Side-chain changes in a minibinder against N-acetylglutamate synthase

The target is N-acetylglutamate synthase.

Target sequence: MSRSLDGLVLAPVADQAPGQVGTRTRFTYHERDGEVWAEYAGGDVVRGHLVGTREGDRLDFRYVQLKQDGTTSSGHCVSAVVVLSDGRVRLEESWEWESQTGSGTSVVEQVTEHSP

Starting binder: MDEEELRRLLLRVAREMGVSEELAERIFKEFMRSYNPMAGYTREELRELMEAVIRRYLERERRQ

In silico complex, binder last:
């Protein structure tokens, strides 16, 4: 059975640059009946939202966010849900901008309540 | 920042680190494989991330 995302808090992972400053952005995920959504904010993102669906361990969602300079950006993301050996959830994401040509990949992972 | 702005910033950071434009273009492609558009990097955080990606790439090249 897949691990539910409901109520989980995830954060960007800086695996590509060990020892570098990460962001303070946090994603609060919700899930019900194959529907997935989240709210996020941090750094240059004043307010972000994503909404989409889950099939098994595959998420398919769109995101929209308001940035500090008053502009918006949006995109489409397909993510793989992975449960780490310590029980935390990791999302391996493939993203694509909607407003321009460009795509990439990224990772977010569940954080603990007492993470420093 | 859109893709072109990200590219221009990375090329500038790479130049400041003594990296050729040709190599910096290849590093930019790798940077996009680690860049999270939802992470909300401030400009200073983004520069730090770019420096780290460039440094890791160069370290990998020296081991070859």
């Amino acid at each position: 059975m897949s691990r539910s995302l409901d109520g989980l808090v995830l954060a960007p992972v800086a695996d590509q640059a060990p020892g570098q400053v990460g962001t303070r952005t946090r994603f609060t995920y919700h899930e019900r009946d194959g529907e997935v959504w989240a709210e996020y904010a941090g750094g240059d993102v004043v307010r972000g939202h994503l909404v989409g669906t889950r099939e098994g361990d595959r998420l398919d969602f769109r995101y929209v966010q308001l940035k500090q300079d008053g502009t918006t950006s949006s995109g489409h993301c397909v993510s793989a849900v992975v449960v780490l050996s310590d029980g935390r959830v990791r999302l391996e994401e493939s993203w694509e901008w909607e407003s321009q040509t460009g795509s990439g990949t990224s990772v977010v992972e569940q954080v603990t309540e007492h993470s420093p | 920042m859109d893709e072109e702005e990200l590219r221009r910033l990375l090329l500038r950071v790479a130049r400041e680190m003594g990296v050729s434009e040709e190599l910096a273009e290849r590093i930019f492609k790798e940077f996009m494989r680690s860049y999270n558009p939802m992470a909300g990097y401030t400009r200073e955080e983004l520069r730090e991330l770019m420096e780290a990606v460039i440094r890791r790439y160069l370290e990998r090249e020296r081991r070859q």

Every structure here, and every verdict on whether a change helps, harms or preserves binding, is computed rather than measured.

1. The binder's loop residue Tyr41 rests against target Thr23. The change p.Tyr41Ser is predicted to leave binding about as it is. Serine only grazes target Thr23 and Asp44, which suggests that the ring contributes little. The starting design remains the current lead.

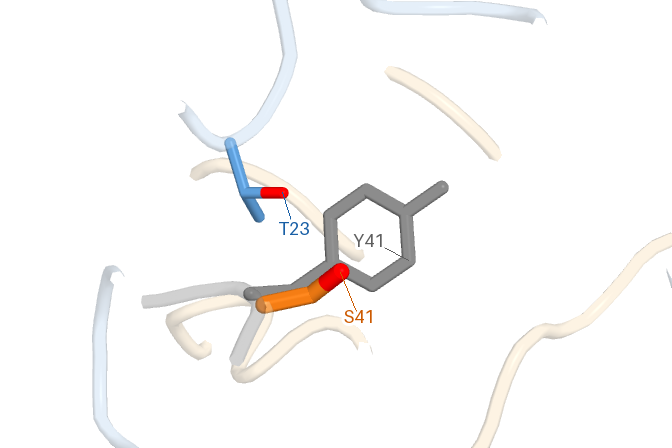
The change p.Tyr41Ser beside target Thr23, with the old side chain gray, the new one orange and the target blue. In every panel, a dashed line is a polar contact in that particular model; only those that persist from model to model count as bonds in the text.

2. In the same loop, Tyr35 lies against target Trp95 and Trp97, and its backbone hydrogen-bonds to Trp95. With p.Tyr35Asp, the modelled binder holds the target far less firmly. No reliable pose emerges. A small, charged carboxylate is probably a poor replacement for a ring beside two tryptophans.

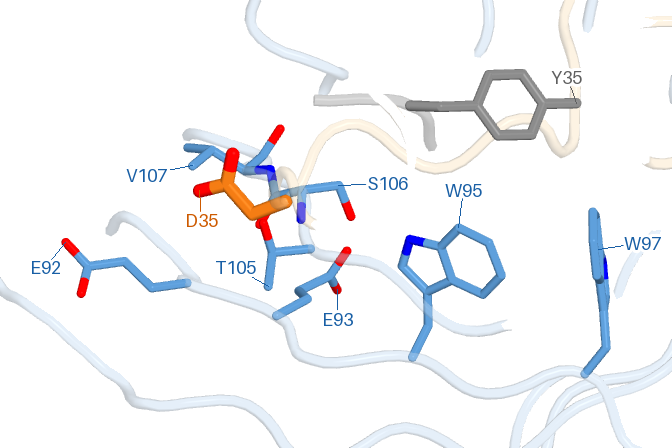
The change p.Tyr35Asp near target Trp95 and Trp97.

3. The change p.Tyr35His offers those tryptophans a different ring. If you make it, predicted binding goes down sharply. The binder again cannot be placed with confidence, so aromaticity alone seems insufficient: histidine is smaller and more polar than tyrosine.

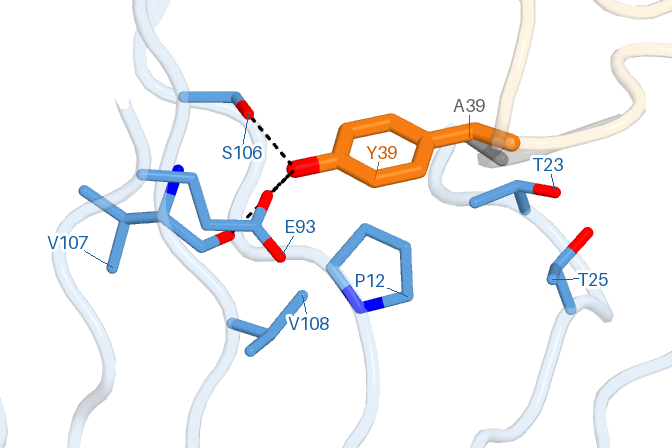
The change p.Tyr35His near target Trp95, Trp97 and Thr105.

4. Binder Ala39 touches target Pro12, while its backbone hydrogen-bonds to target Thr23 and Thr25. In the presence of p.Ala39Tyr, computed binding appears greatly diminished. There is no dependable pose; a bulky ring probably cannot fit where the loop approaches so closely.

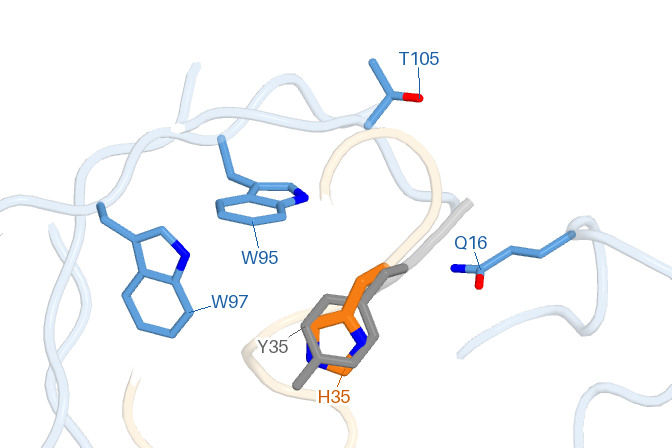
The change p.Ala39Tyr near target Pro12, Thr23 and Thr25.

5. Ser34 ends the binder's second helix and touches target Gln16. The p.Ser34Gln candidate is predicted to bind more strongly than the current lead, and replaces it. Gln34 forms a backbone-to-backbone hydrogen bond with target Thr105, as binder Glu3 does with target Thr101. The benefit may come from better seating of the main chain against the target.

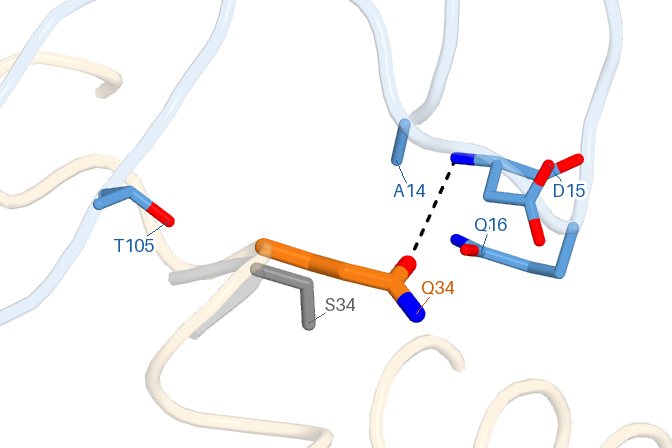
The change p.Ser34Gln near target Gln16 and Thr105.

6. Binder Arg33 and Gln34 bond through their backbones to target Thr105, and binder Arg56 leans on target Gln16. Combining p.Arg33His, p.Gln34Lys and p.Arg56Leu weakens predicted binding. His33 still bonds to Thr105, but Lys34 turns to Gln16 and Leu56 to target Ala17. The binder's N-terminus also loses contacts with target Gln100 and Thr101. No single change can be blamed.

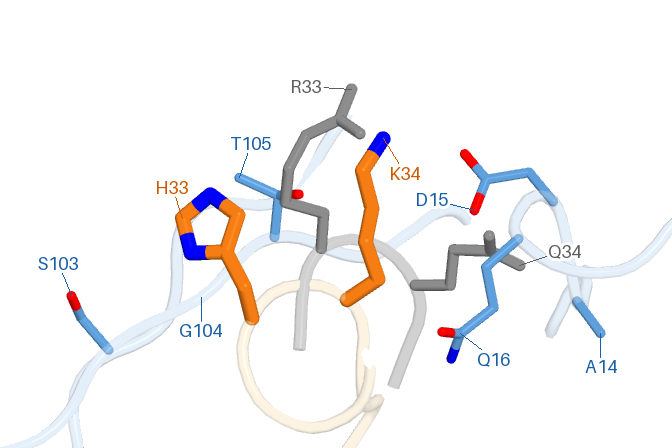
The changes p.Gln34Lys and p.Arg33His near target Gln16 and Thr105.

7. Binder Asp2 touches target Gln100, Arg33 bonds to target Thr105, and Ala39 meets target Pro12 and Thr25. With p.Asp2His, p.Arg33Leu and p.Ala39Gln, the binder is expected to hold far less firmly. No trustworthy pose results. Crowding at position 39 would agree with candidate 4, although that change is not isolated here.

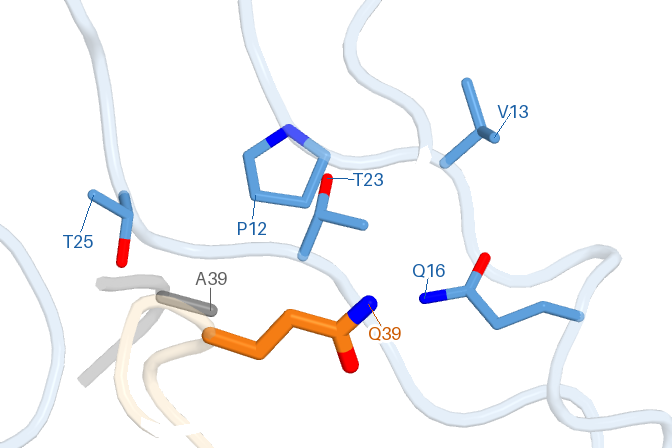
The change p.Ala39Gln near target Pro12, Thr23 and Thr25.

8. Leu6, in the binder's first helix, sits against target Trp97. If you make p.Leu6Ile, predicted binding goes down. Ile6 finds no lasting contact, and the binder's N-terminus loses contacts with target Gln100, Thr101 and Gly102. Isoleucine is also hydrophobic but branches nearer the backbone, so shape probably matters.

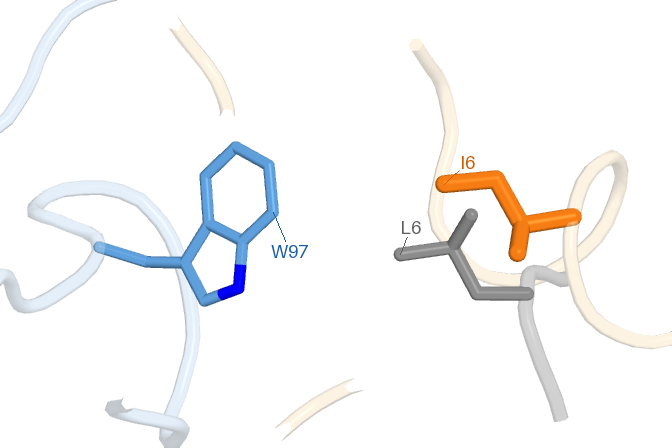
The change p.Leu6Ile near target Trp97.

9. In the binder's loop, Tyr35 meets the two target tryptophans, Tyr41 meets target Thr23, and Met38 nestles among target Phe27, Tyr40, Phe61 and Tyr63. In the presence of p.Tyr35Lys, p.Met38Ser and p.Tyr41Asn, modelled binding appears severely diminished. The pose is uncertain. Polar replacements at 35 and 38 plausibly forfeit the packing against the target's rings.

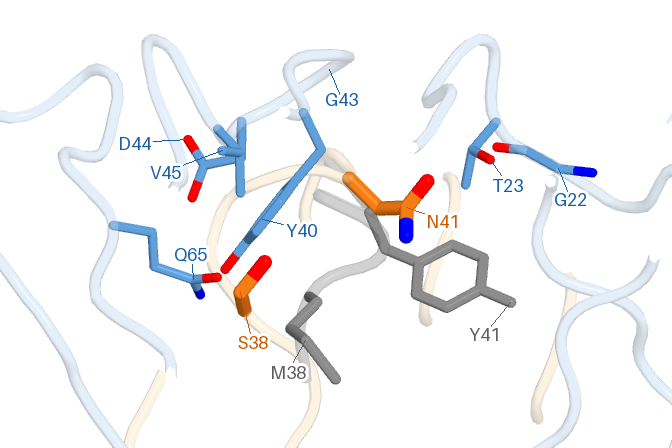
The changes p.Met38Ser and p.Tyr41Asn near target Thr23, Tyr40 and Asp44.

10. The change p.Met38Ala shortens only the side chain among those four target rings. This candidate is predicted to bind far less strongly than the current lead. Alanine still touches Phe27 and Tyr40, and its backbone bonds to target Thr25, but it misses Phe61 and Tyr63. Binder Leu6 also leaves target Trp97. Methionine's long, flexible side chain apparently fills an aromatic pocket that a methyl group cannot.

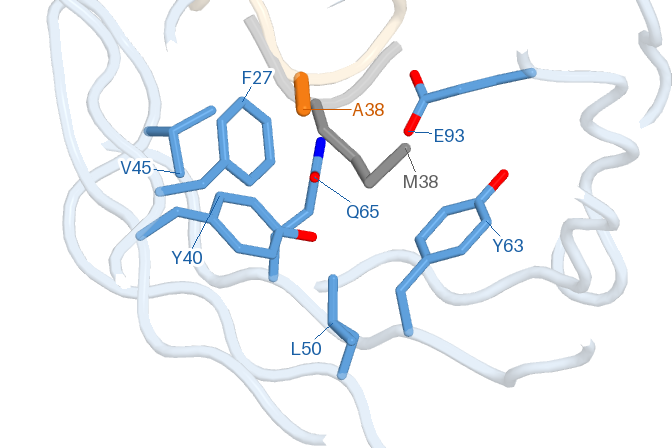
The change p.Met38Ala near target Phe27, Tyr40 and Tyr63.

11. Met32, in the binder's second helix, lies on target Trp95 and pairs its backbone with target Thr105. The change p.Met32Ser weakens computed binding. Serine merely brushes target Trp95 and Ser103, and the binder's N-terminus loses contacts with target Gln100 and Thr101. New backbone bonds from binder residues 33 and 34 seemingly cannot make up for the lost hydrophobic cover.

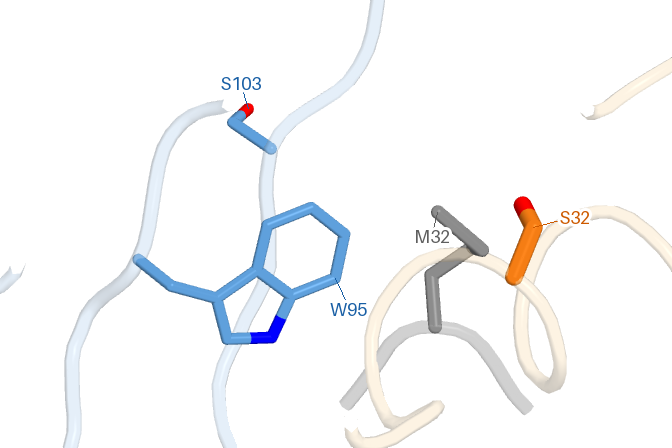
The change p.Met32Ser near target Trp95 and Ser103.

12. Binder Arg33 engages target Thr105 through its backbone. With p.Arg33Thr, the modelled binder holds the target more firmly and becomes the current lead. Thr33 keeps that bond. Elsewhere, binder Tyr41 gains packing and a hydrogen bond with target Asp15, and binder Glu45 reaches target Thr23, while Ala39 leaves target Pro12. The local contact does not explain the gain; a shift in seating might.

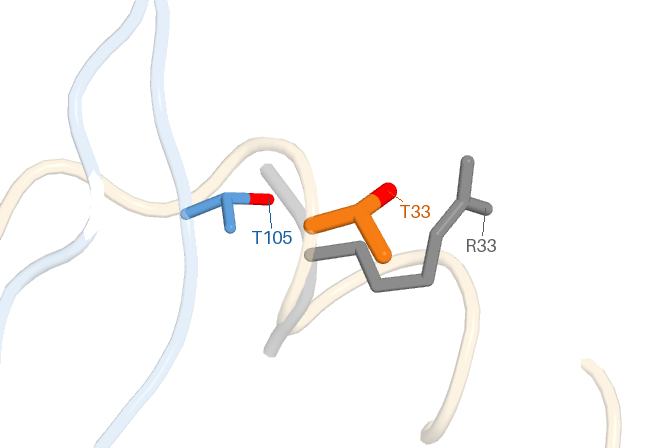
The change p.Arg33Thr near target Thr105.

13. Binder Thr42 touches target Asp44; in the third helix, Leu49 skims target Ala14 and Gln20, and Glu61 has no steady partner. If you make p.Thr42Ile, p.Leu49Phe and p.Glu61Leu, predicted binding goes up, and all three pass into the current lead. Ile42 rests on target Gly43 and Phe49 on target Ala14 and Val21, while Leu61 stays unengaged. Binder Pro37 gains target Tyr63, though Tyr41 loses target Asp15 and Thr23. Fuller nonpolar packing is a plausible cause, but the credit cannot be divided.

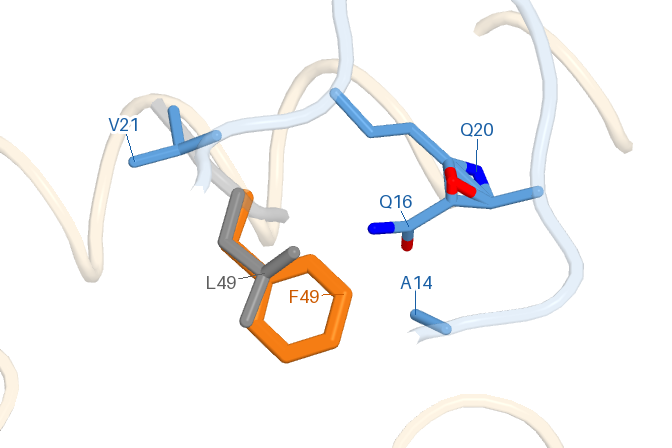
The change p.Leu49Phe near target Ala14, Gln20 and Val21.

14. Binder Leu6 and Met32 cover target Trp97 and Trp95 respectively, and Phe49 covers target Ala14 and Val21. In the presence of p.Leu6Ile, p.Met32Gly and p.Phe49Ile, computed binding appears much diminished. No convincing pose is found. Candidates 8 and 11 make the first two changes likely contributors; the effect of Ile49 is unknown.

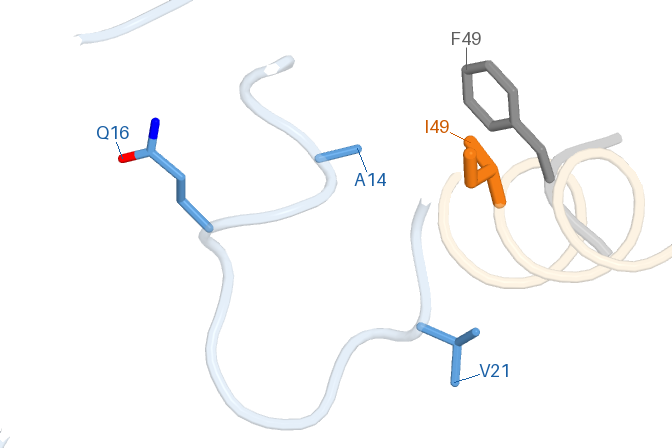
The change p.Phe49Ile near target Ala14 and Val21.

15. Binder Asp2 touches target Gln100, Gly40 pairs its backbone with target Asp44, and Glu48 scarcely reaches target Val21. The candidate carrying p.Asp2Glu, p.Gly40Asp and p.Glu48Asp is predicted to bind far less strongly than the current lead. Its placement is unreliable. Asp40 might strain the loop or repel Asp44, but it is not tested alone.

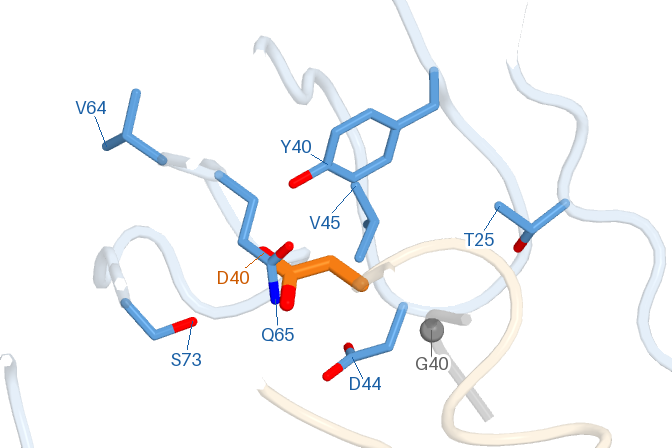
The change p.Gly40Asp near target Asp44, Val45 and Gln65.

16. Arg43, in the binder's third helix, makes no persistent target contact. The charge reversal p.Arg43Glu leaves predicted binding essentially as it is, and is not kept. Glutamate finds no partner either, which probably explains the tolerance.

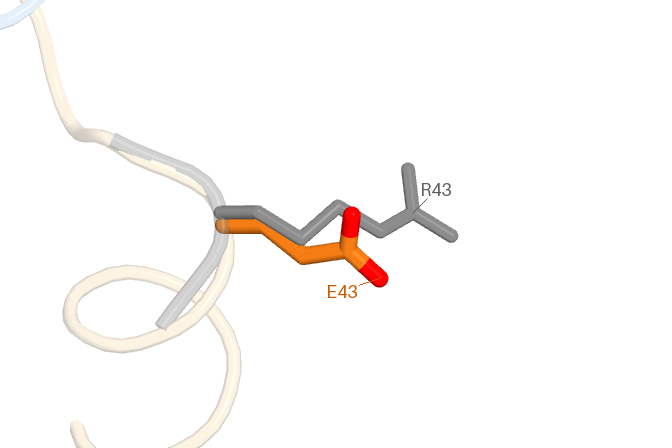
The change p.Arg43Glu, with no target residue close enough to draw.

17. Binder Thr33 and Gln34 bond to target Thr105, and binder Asn36 lies against target Ser106. With p.Thr33His, p.Gln34Ser and p.Asn36Ser, the binder is expected to hold far less firmly. The resulting pose is too uncertain to interpret. Giving up two earlier gains probably contributes, while the part played by Ser36 is unresolved.

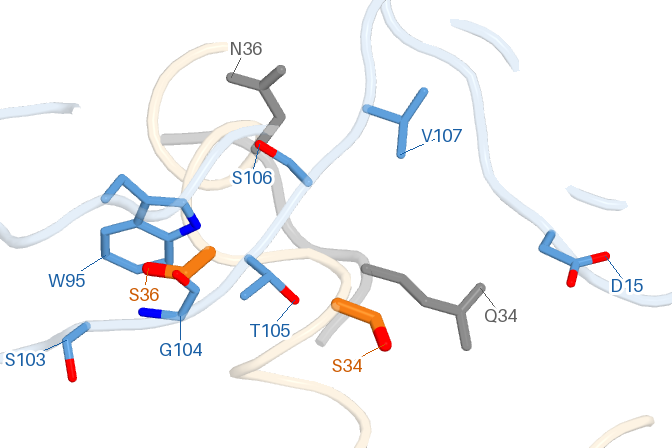
The changes p.Gln34Ser and p.Asn36Ser near target Thr105 and Ser106.

The best design is candidate 13, which carries p.Arg33Thr, p.Ser34Gln, p.Thr42Ile, p.Leu49Phe and p.Glu61Leu. Its interface is confidently modelled, and its predicted binding is far better than that of the starting design.

Final binder: MDEEELRRLLLRVAREMGVSEELAERIFKEFMTQYNPMAGYIREELREFMEAVIRRYLERLRRQ

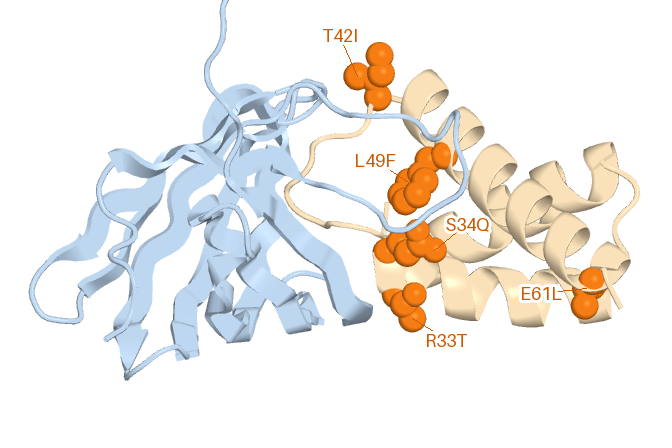
The final complex, with the target pale blue, the binder pale orange and side chains that differ from the start as orange spheres.

The predictions favor an interface carried by binder residues 32 to 40. They favor a long hydrophobic Met38 in the pocket of target Phe27, Tyr40, Phe61 and Tyr63, with binder Tyr35, Met32 and Leu6 covering target Trp95 and Trp97. Threonine at 33 and glutamine at 34 are preferred where the binder's backbone bonds to target Thr105. Nonpolar Ile42 and Phe49 are favored as part of a group with Leu61, whereas positions 41 and 43 each tolerate the single change tried.

The same predictions argue against shortening Met32 or Met38, replacing Tyr35 with a smaller polar residue, swapping Leu6 for isoleucine, or adding bulk at Ala39. Gly40 is probably best kept too, though that evidence comes only from a combined change.